A binder for this nucleoside deaminase from Cereibacter sphaeroides must find a hold on a largely polar surface. At the site in question, a helix bearing the acidic E144 and D147 runs into a terminal loop, V150 to E154, and only a few hydrophobic side chains lie among the charges. Covering such a surface displaces water, a cost that new interactions must repay. All structures and binding changes described here are computational predictions, not measurements.

The target sequence is: MTGENEIESHLMRELISKARVASGEAGKAGIAAALIRDGQIVAEGANHVHLAPDPTQHAEIVALGRAAAALGRADLSDCVLMSTLQPCEMCLAAARFAGVRRIVFAARQENVAAKYFVFPRLTLEDFQRAGPGFEAVGGVCEAEVLDLYVDGRE

The starting binder, a 91-residue minibinder, is: SKRNRELDAIIELLIILRNMMKKGMSNRDAEILANIIIKRMERFFKEFGGEEDFKYLKALMKEAVARYKKPGDDSYVDILNEMISFLEALQ

This is the structural model for those sequences.
Amino acid sequence: MTGENEIESHLMRELISKARVASGEAGKAGIAAALIRDGQIVAEGANHVHLAPDPTQHAEIVALGRAAAALGRADLSDCVLMSTLQPCEMCLAAARFAGVRRIVFAARQENVAAKYFVFPRLTLEDFQRAGPGFEAVGGVCEAEVLDLYVDGRE
Amino acid sequence: SKRNRELDAIIELLIILRNMMKKGMSNRDAEILANIIIKRMERFFKEFGGEEDFKYLKALMKEAVARYKKPGDDSYVDILNEMISFLEALQ
């Protein structure tokens, strides 16, 4: 890793640490996400599905909303979305609606339990080809987090 | 059962490691994931018994990683498959 990848790897390890703390309670898998602007975290999110409850409150959705509030605007086109897990179909679309053009993540869809993705025959590349382009970099520190996302039957 | 769920998780991680190695995973990442799997196996066998089974599987993992690091040596696949079969037989 060179240049921006080394900075993103550092921030990813911080996020992975947070995901591990979140997952340590009751054996639940943890996901952590952040919006990055100018190499700095603007906002972070963790899964809040059970808090509201709200089935849409994935870590990425929480982070997007917090970043918009922190910056006072809906346009996040100068931000990078970073997540410990590849954003699911809902979160990817939400990031694109916010104008995010770069998405960086650790664990890739092909290496995690099926339950995290509801359209399993759609790949990230399908989404990149289906509309205005965006950059996606997966596998960043992936080996450090994959054990959180394997299926241990509930 | 909790026991079988933990075995399934370890088996899935072994499958993931095998697949990532086939796709050219770095030696550093192979060591990281292998050590995570070893620690998870250690916890499993400490809780459910089978210290000799853990020692056997740990030795196989170390060998698989060593083989993977040798360019052109794909025998790590057979070793990982043996580990998977061994764990499946414990269910």

The binder engages the site with two helices. On the first, D8 forms a salt bridge with target R153, while E12, L13, I16 and M20 cover target N111, L146, D147 and V150. On the second, D29, I32 and I36 lie along target A143, E144 and D147. Binder R28 pairs with target E144 despite the nearby positive charge of target R13, and binder R40 hydrogen-bonds to the backbone of target D147. Every mutation is made in the binder, and each variant is built on and compared with the incumbent, the best design so far.

With A9F/D29P applied, binding is predicted to be greatly reduced. Binder A9 grazes target V150 and D151, and D29 rests against target A143, but the variant cannot be placed reliably, so its contacts are unknown. Proline may disrupt the second helix, or phenylalanine may crowd the target loop; the pair does not distinguish these explanations.

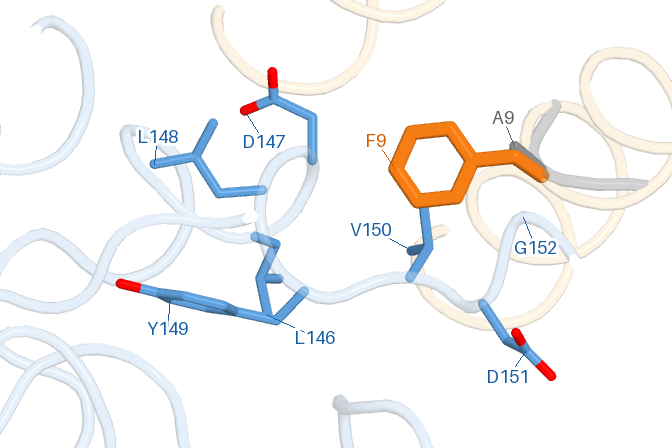
A9F beside target L146 to G152, with the variant overlaid on the earlier pose, the old side chain gray, the new one orange and target residues blue. These views use one predicted model apiece and draw its polar contacts as dashes; the discussion ignores those that don't recur across predictions.

As long as R5Q/R40W is included, the binder is expected to outbind the incumbent. W40 replaces the arginine's backbone bond by both lying against target D147 and hydrogen-bonding to it, as suits an indole's broad face and NH group. Q5 remains at the margin, near target G152 and E154, and no longer reaches target R153. Neither mutation can be credited alone, and both are carried forward.

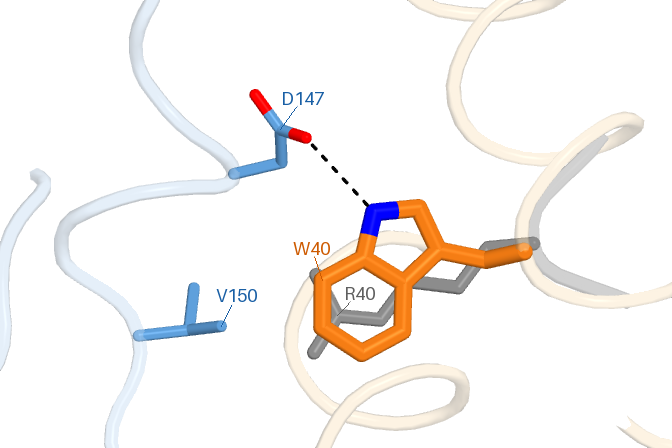
R40W with target D147 and V150.

Q5Y/L13M weakens predicted binding severely. Y5 gains a hydrogen bond to the backbone of target D151, and M13 touches target D147 and V150 just as leucine does. These contacts do not account for the loss, which could arise from either mutation.

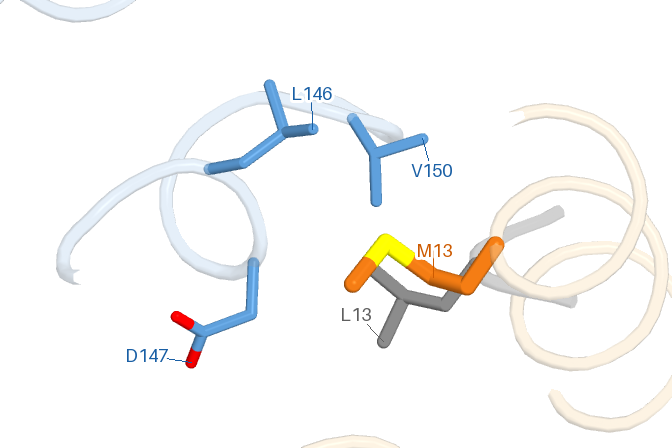
L13M with target L146, D147 and V150.

Were the binder to take on A9K, the result would be an improvement in modelled binding. Alanine only skims target V150 and G152, whereas lysine reaches the backbone of target D147 and forms a hydrogen bond; binder I16 also gains contact with V150. Carbonyls at the end of a helix often lack partners, which plausibly makes this a good place for an ammonium group. K9 joins the incumbent.

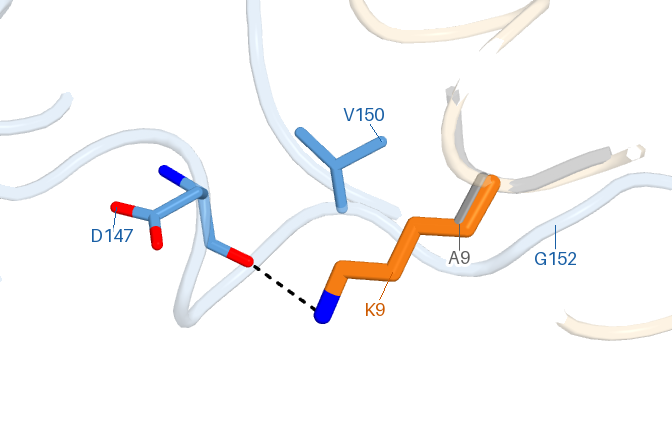
A9K with target D147, V150 and G152.

With E12K applied, binding is predicted to be enhanced. The lysine preserves the glutamate's contact with target V150 and adds a hydrogen bond to the backbone of target D151. Binder K9 now also lies against V150, and binder D8 bonds to the backbone of target R153. Exchanging a negative group for a positive donor probably suits this acidic stretch, and the incumbent now carries R5Q/A9K/E12K/R40W.

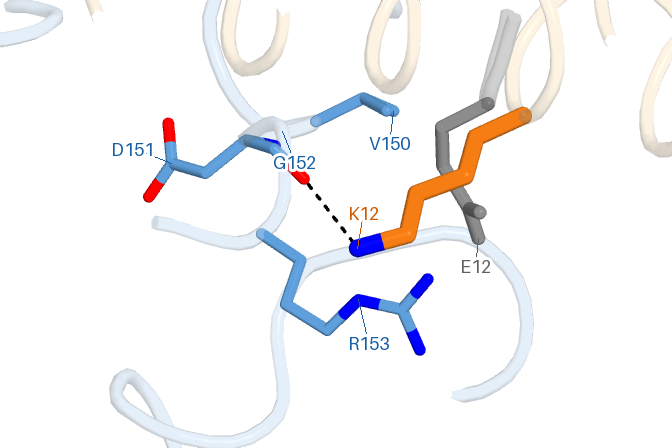
E12K with target V150, D151, G152 and R153.

As long as N4G is the only change, the binder should track the incumbent closely in the predictions. Asparagine and glycine alike only brush target R153, so removing this side chain apparently costs little. The incumbent keeps N4.

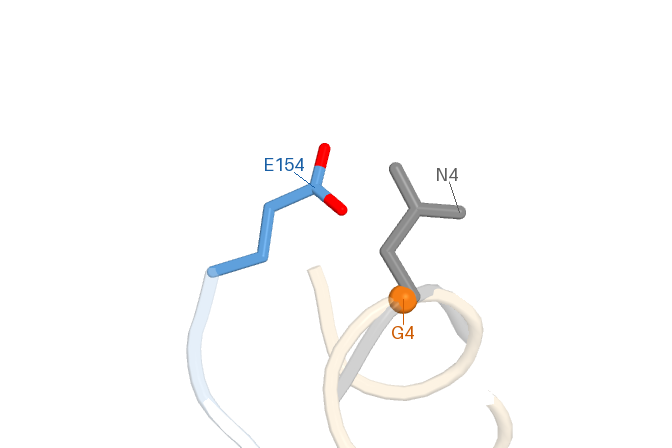
N4G with target E154.

W40N sharply weakens predicted binding. The short asparagine scarcely reaches target D147, giving up both the hydrogen bond and the close contact of the indole. Binder K9 gains contact with D147, but binder D8 loses its bond to the target R153 backbone. This single mutation shows that position 40 matters in its own right, and suggests that a small hydrogen-bonding group cannot stand in for the ring.

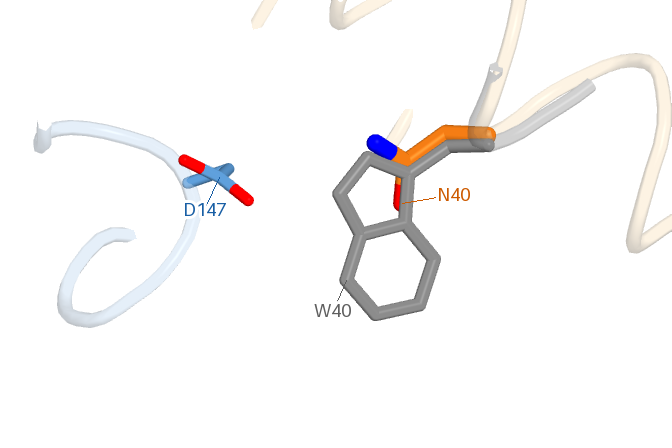
W40N with target D147.

Were the binder to adopt I32R, the expected result would be a loss of binding. Isoleucine covers target A143 and E144. Arginine gives up A143 and forms a salt bridge with E144, but binder R28 loses its own bridge to that residue. The ion pair is thus merely transferred, while the new positive charge sits close to target R13, where it is probably repelled.

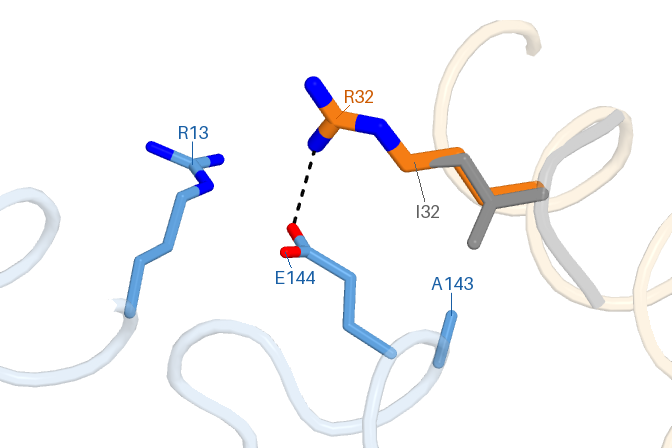
I32R with target R13, A143 and E144.

With K9Q applied, modelled binding is greatly reduced. Glutamine retains the hydrogen bond to the target D147 backbone, but loses lysine's backbone bond and side-chain contact at target V150 and leans on target D151 instead. Binder D8 also releases target G152 and R153, and binder K12 loses its bond to D151. The lysine therefore seems to organize its neighbours along the loop in a way that a neutral amide does not.

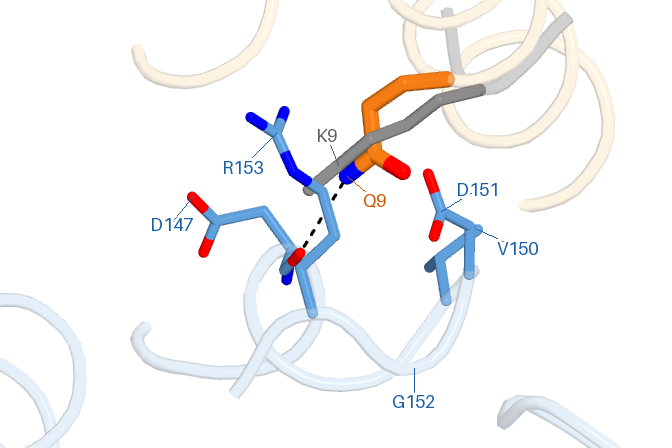
K9Q with target D147 and V150 to R153.

As long as L33I is included, the binder is predicted to underperform the incumbent by a wide margin. Isoleucine makes firmer contact with target A143 than leucine does, yet binder W40 loses its close fit against target D147 and binder D8 its bond to the R153 backbone. Branching next to the main chain may shift how the second helix sits, with effects well beyond the mutated residue.

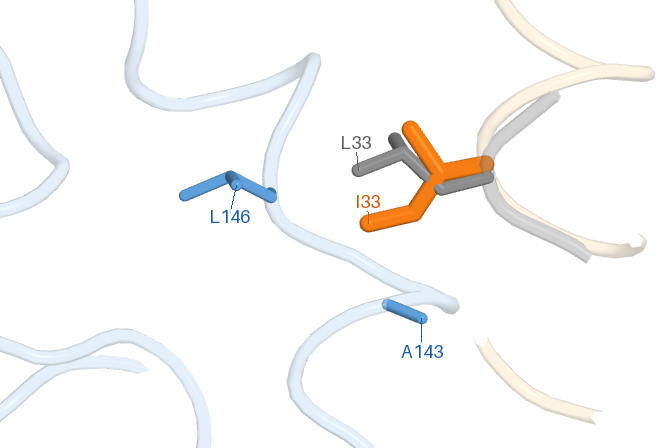
L33I with target A143 and L146.

D8L has essentially no effect on predicted binding. Leucine keeps the contact with target G152 but cannot supply the aspartate's hydrogen bond to the R153 backbone, which binder K12 takes up instead. That compensation may explain the tolerance, and the D8 bond is evidently not indispensable by itself. The incumbent retains D8.

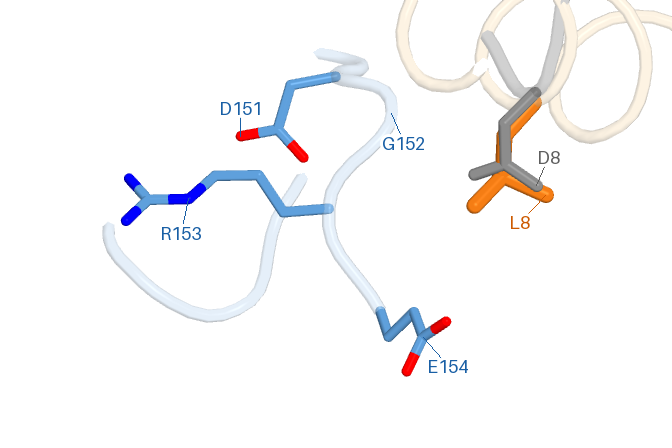
D8L with target D151 to E154.

Were the binder to take on L33F, the result would be no appreciable change in computed binding. Where leucine only grazes target A143, the ring lies against both A143 and target L146, without evident benefit. Since this larger residue is accommodated, the penalty for isoleucine more likely reflects shape than volume. L33 stays.

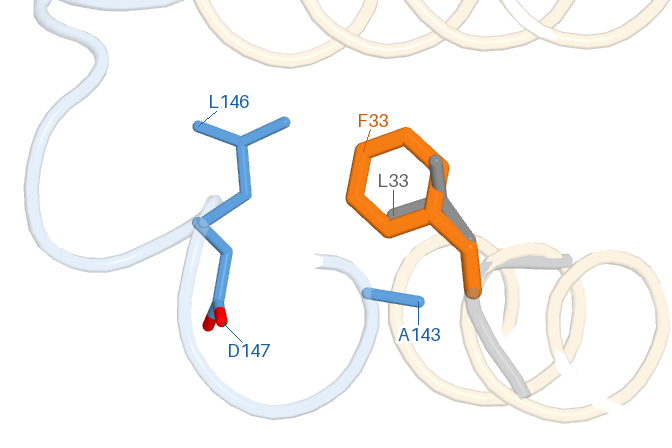
L33F with target A143, L146 and D147.

With Q5E/W40R applied, binding is expected to fall steeply. E5 leaves target G152 and E154 for a salt bridge with target R153, and R40 forms another with target D147, while binder D8 loses its backbone bond to R153. These ion pairs, probably exposed to water, do not make up for what is surrendered. Removal of the indole is a plausible cause, given W40N, although E5 may contribute.

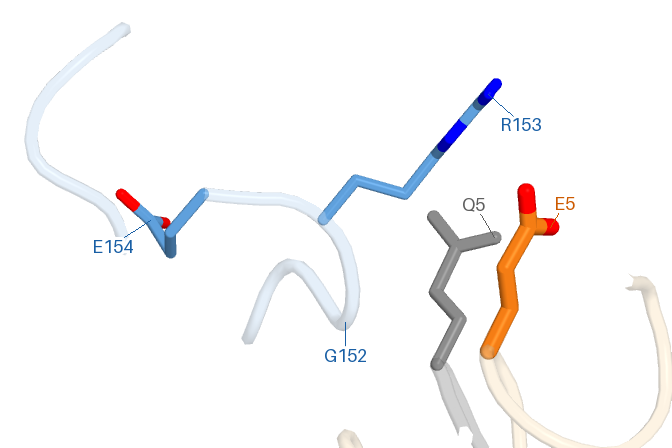
Q5E with target G152, R153 and E154.

As long as N4R is made alone, the binder is predicted to perform much like the incumbent. Arginine, like asparagine, has only glancing contact with target R153. Together with N4G, this places position 4 outside the working interface, and the mutation is not retained.

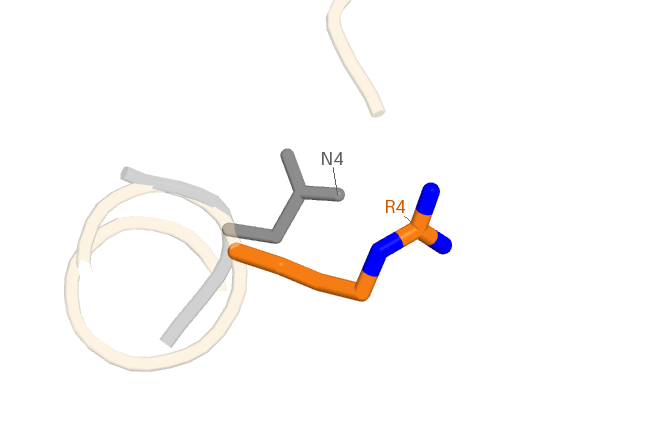
N4R, with no target residue close enough to be drawn.

K9Y/K12Q greatly weakens modelled binding. Y9 keeps the bond to the target D147 backbone and spreads over target V150, D151 and R153, but lacks the backbone bond to V150. Q12 still touches V150 without bonding to D151. Binder D8 also loses target G152 and R153, and binder I16 loses target N111. The blame cannot be apportioned, but added aromatic contact does not appear to compensate for removing both lysines.

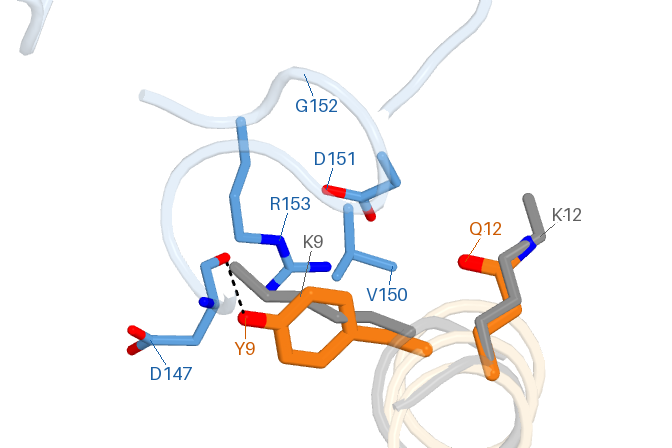
K9Y/K12Q with target D147 and V150 to R153.

Were the binder to adopt K9V, the predicted result would be a loss of binding. Valine touches target D151 but has no side-chain donor for the backbone of D147 or V150, and binder D8 and K12 lose the same loop contacts as with glutamine. The penalty is milder than for K9Q, a difference the contacts leave unexplained.

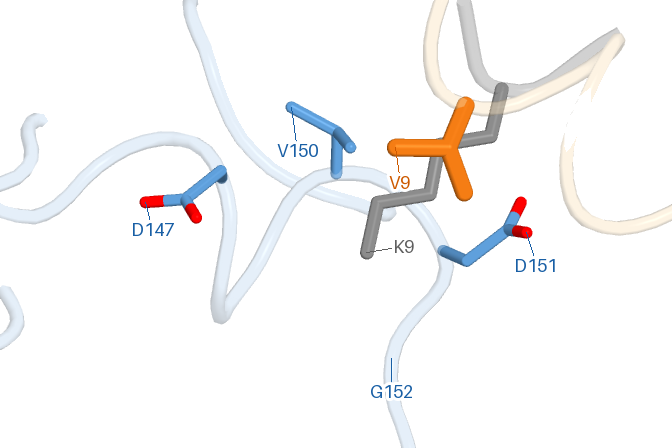
K9V with target D147, V150, D151 and G152.

With Q5F applied, predicted binding is maintained. Phenylalanine lies against target D151 and G152, whereas glutamine lies against G152 and E154. An aromatic ring is therefore tolerated here, which hints that L13M or the tyrosine hydroxyl lies behind the loss with Q5Y/L13M. The incumbent keeps Q5.

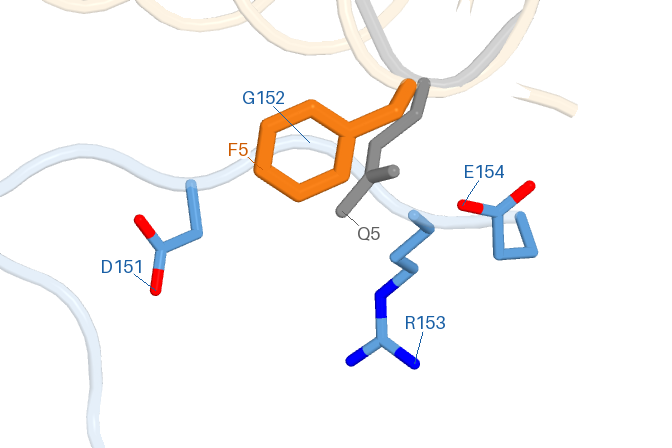
Q5F with target D151 to E154.

The best design overall carries R5Q/A9K/E12K/R40W. It has a confidently modelled interface and is predicted to bind far better than the starting binder.

Its sequence is: SKRNQELDKIIKLLIILRNMMKKGMSNRDAEILANIIIKWMERFFKEFGGEEDFKYLKALMKEAVARYKKPGDDSYVDILNEMISFLEALQ

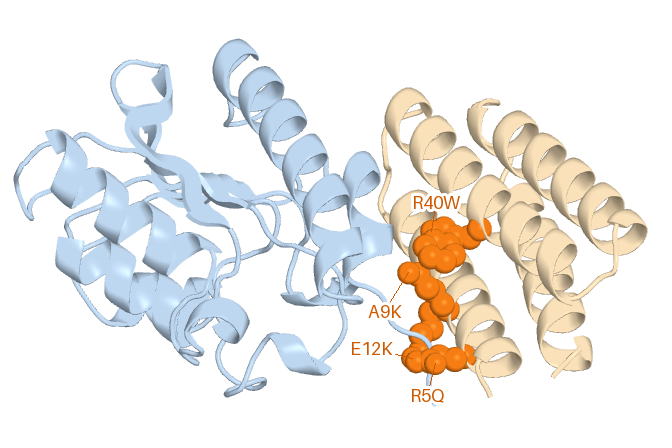
The final complex, with the target pale blue, the binder pale orange and the side chains that differ from the start as orange spheres.

For this target, the predictions favor long, positively charged donors at binder positions 9 and 12, where lysines bond to the backbone of target D147, V150 and D151 while lying against V150. They also favor tryptophan at position 40, both covering and hydrogen-bonding to target D147. Binder L13, I16, I32 and I36 supply the surrounding hydrophobic contact, although only I32 is tested alone, and binder R28 pairs with target E144.

Binder position 4 is permissive, position 5 accepts glutamine or phenylalanine, position 8 aspartate or leucine, and position 33 leucine or phenylalanine. The predictions argue against replacing K9 or W40, against isoleucine at position 33, and against arginine at position 32, close to target R13. On this charged surface, they favor backbone hydrogen bonds supported by close nonpolar contact over the simple addition of salt bridges.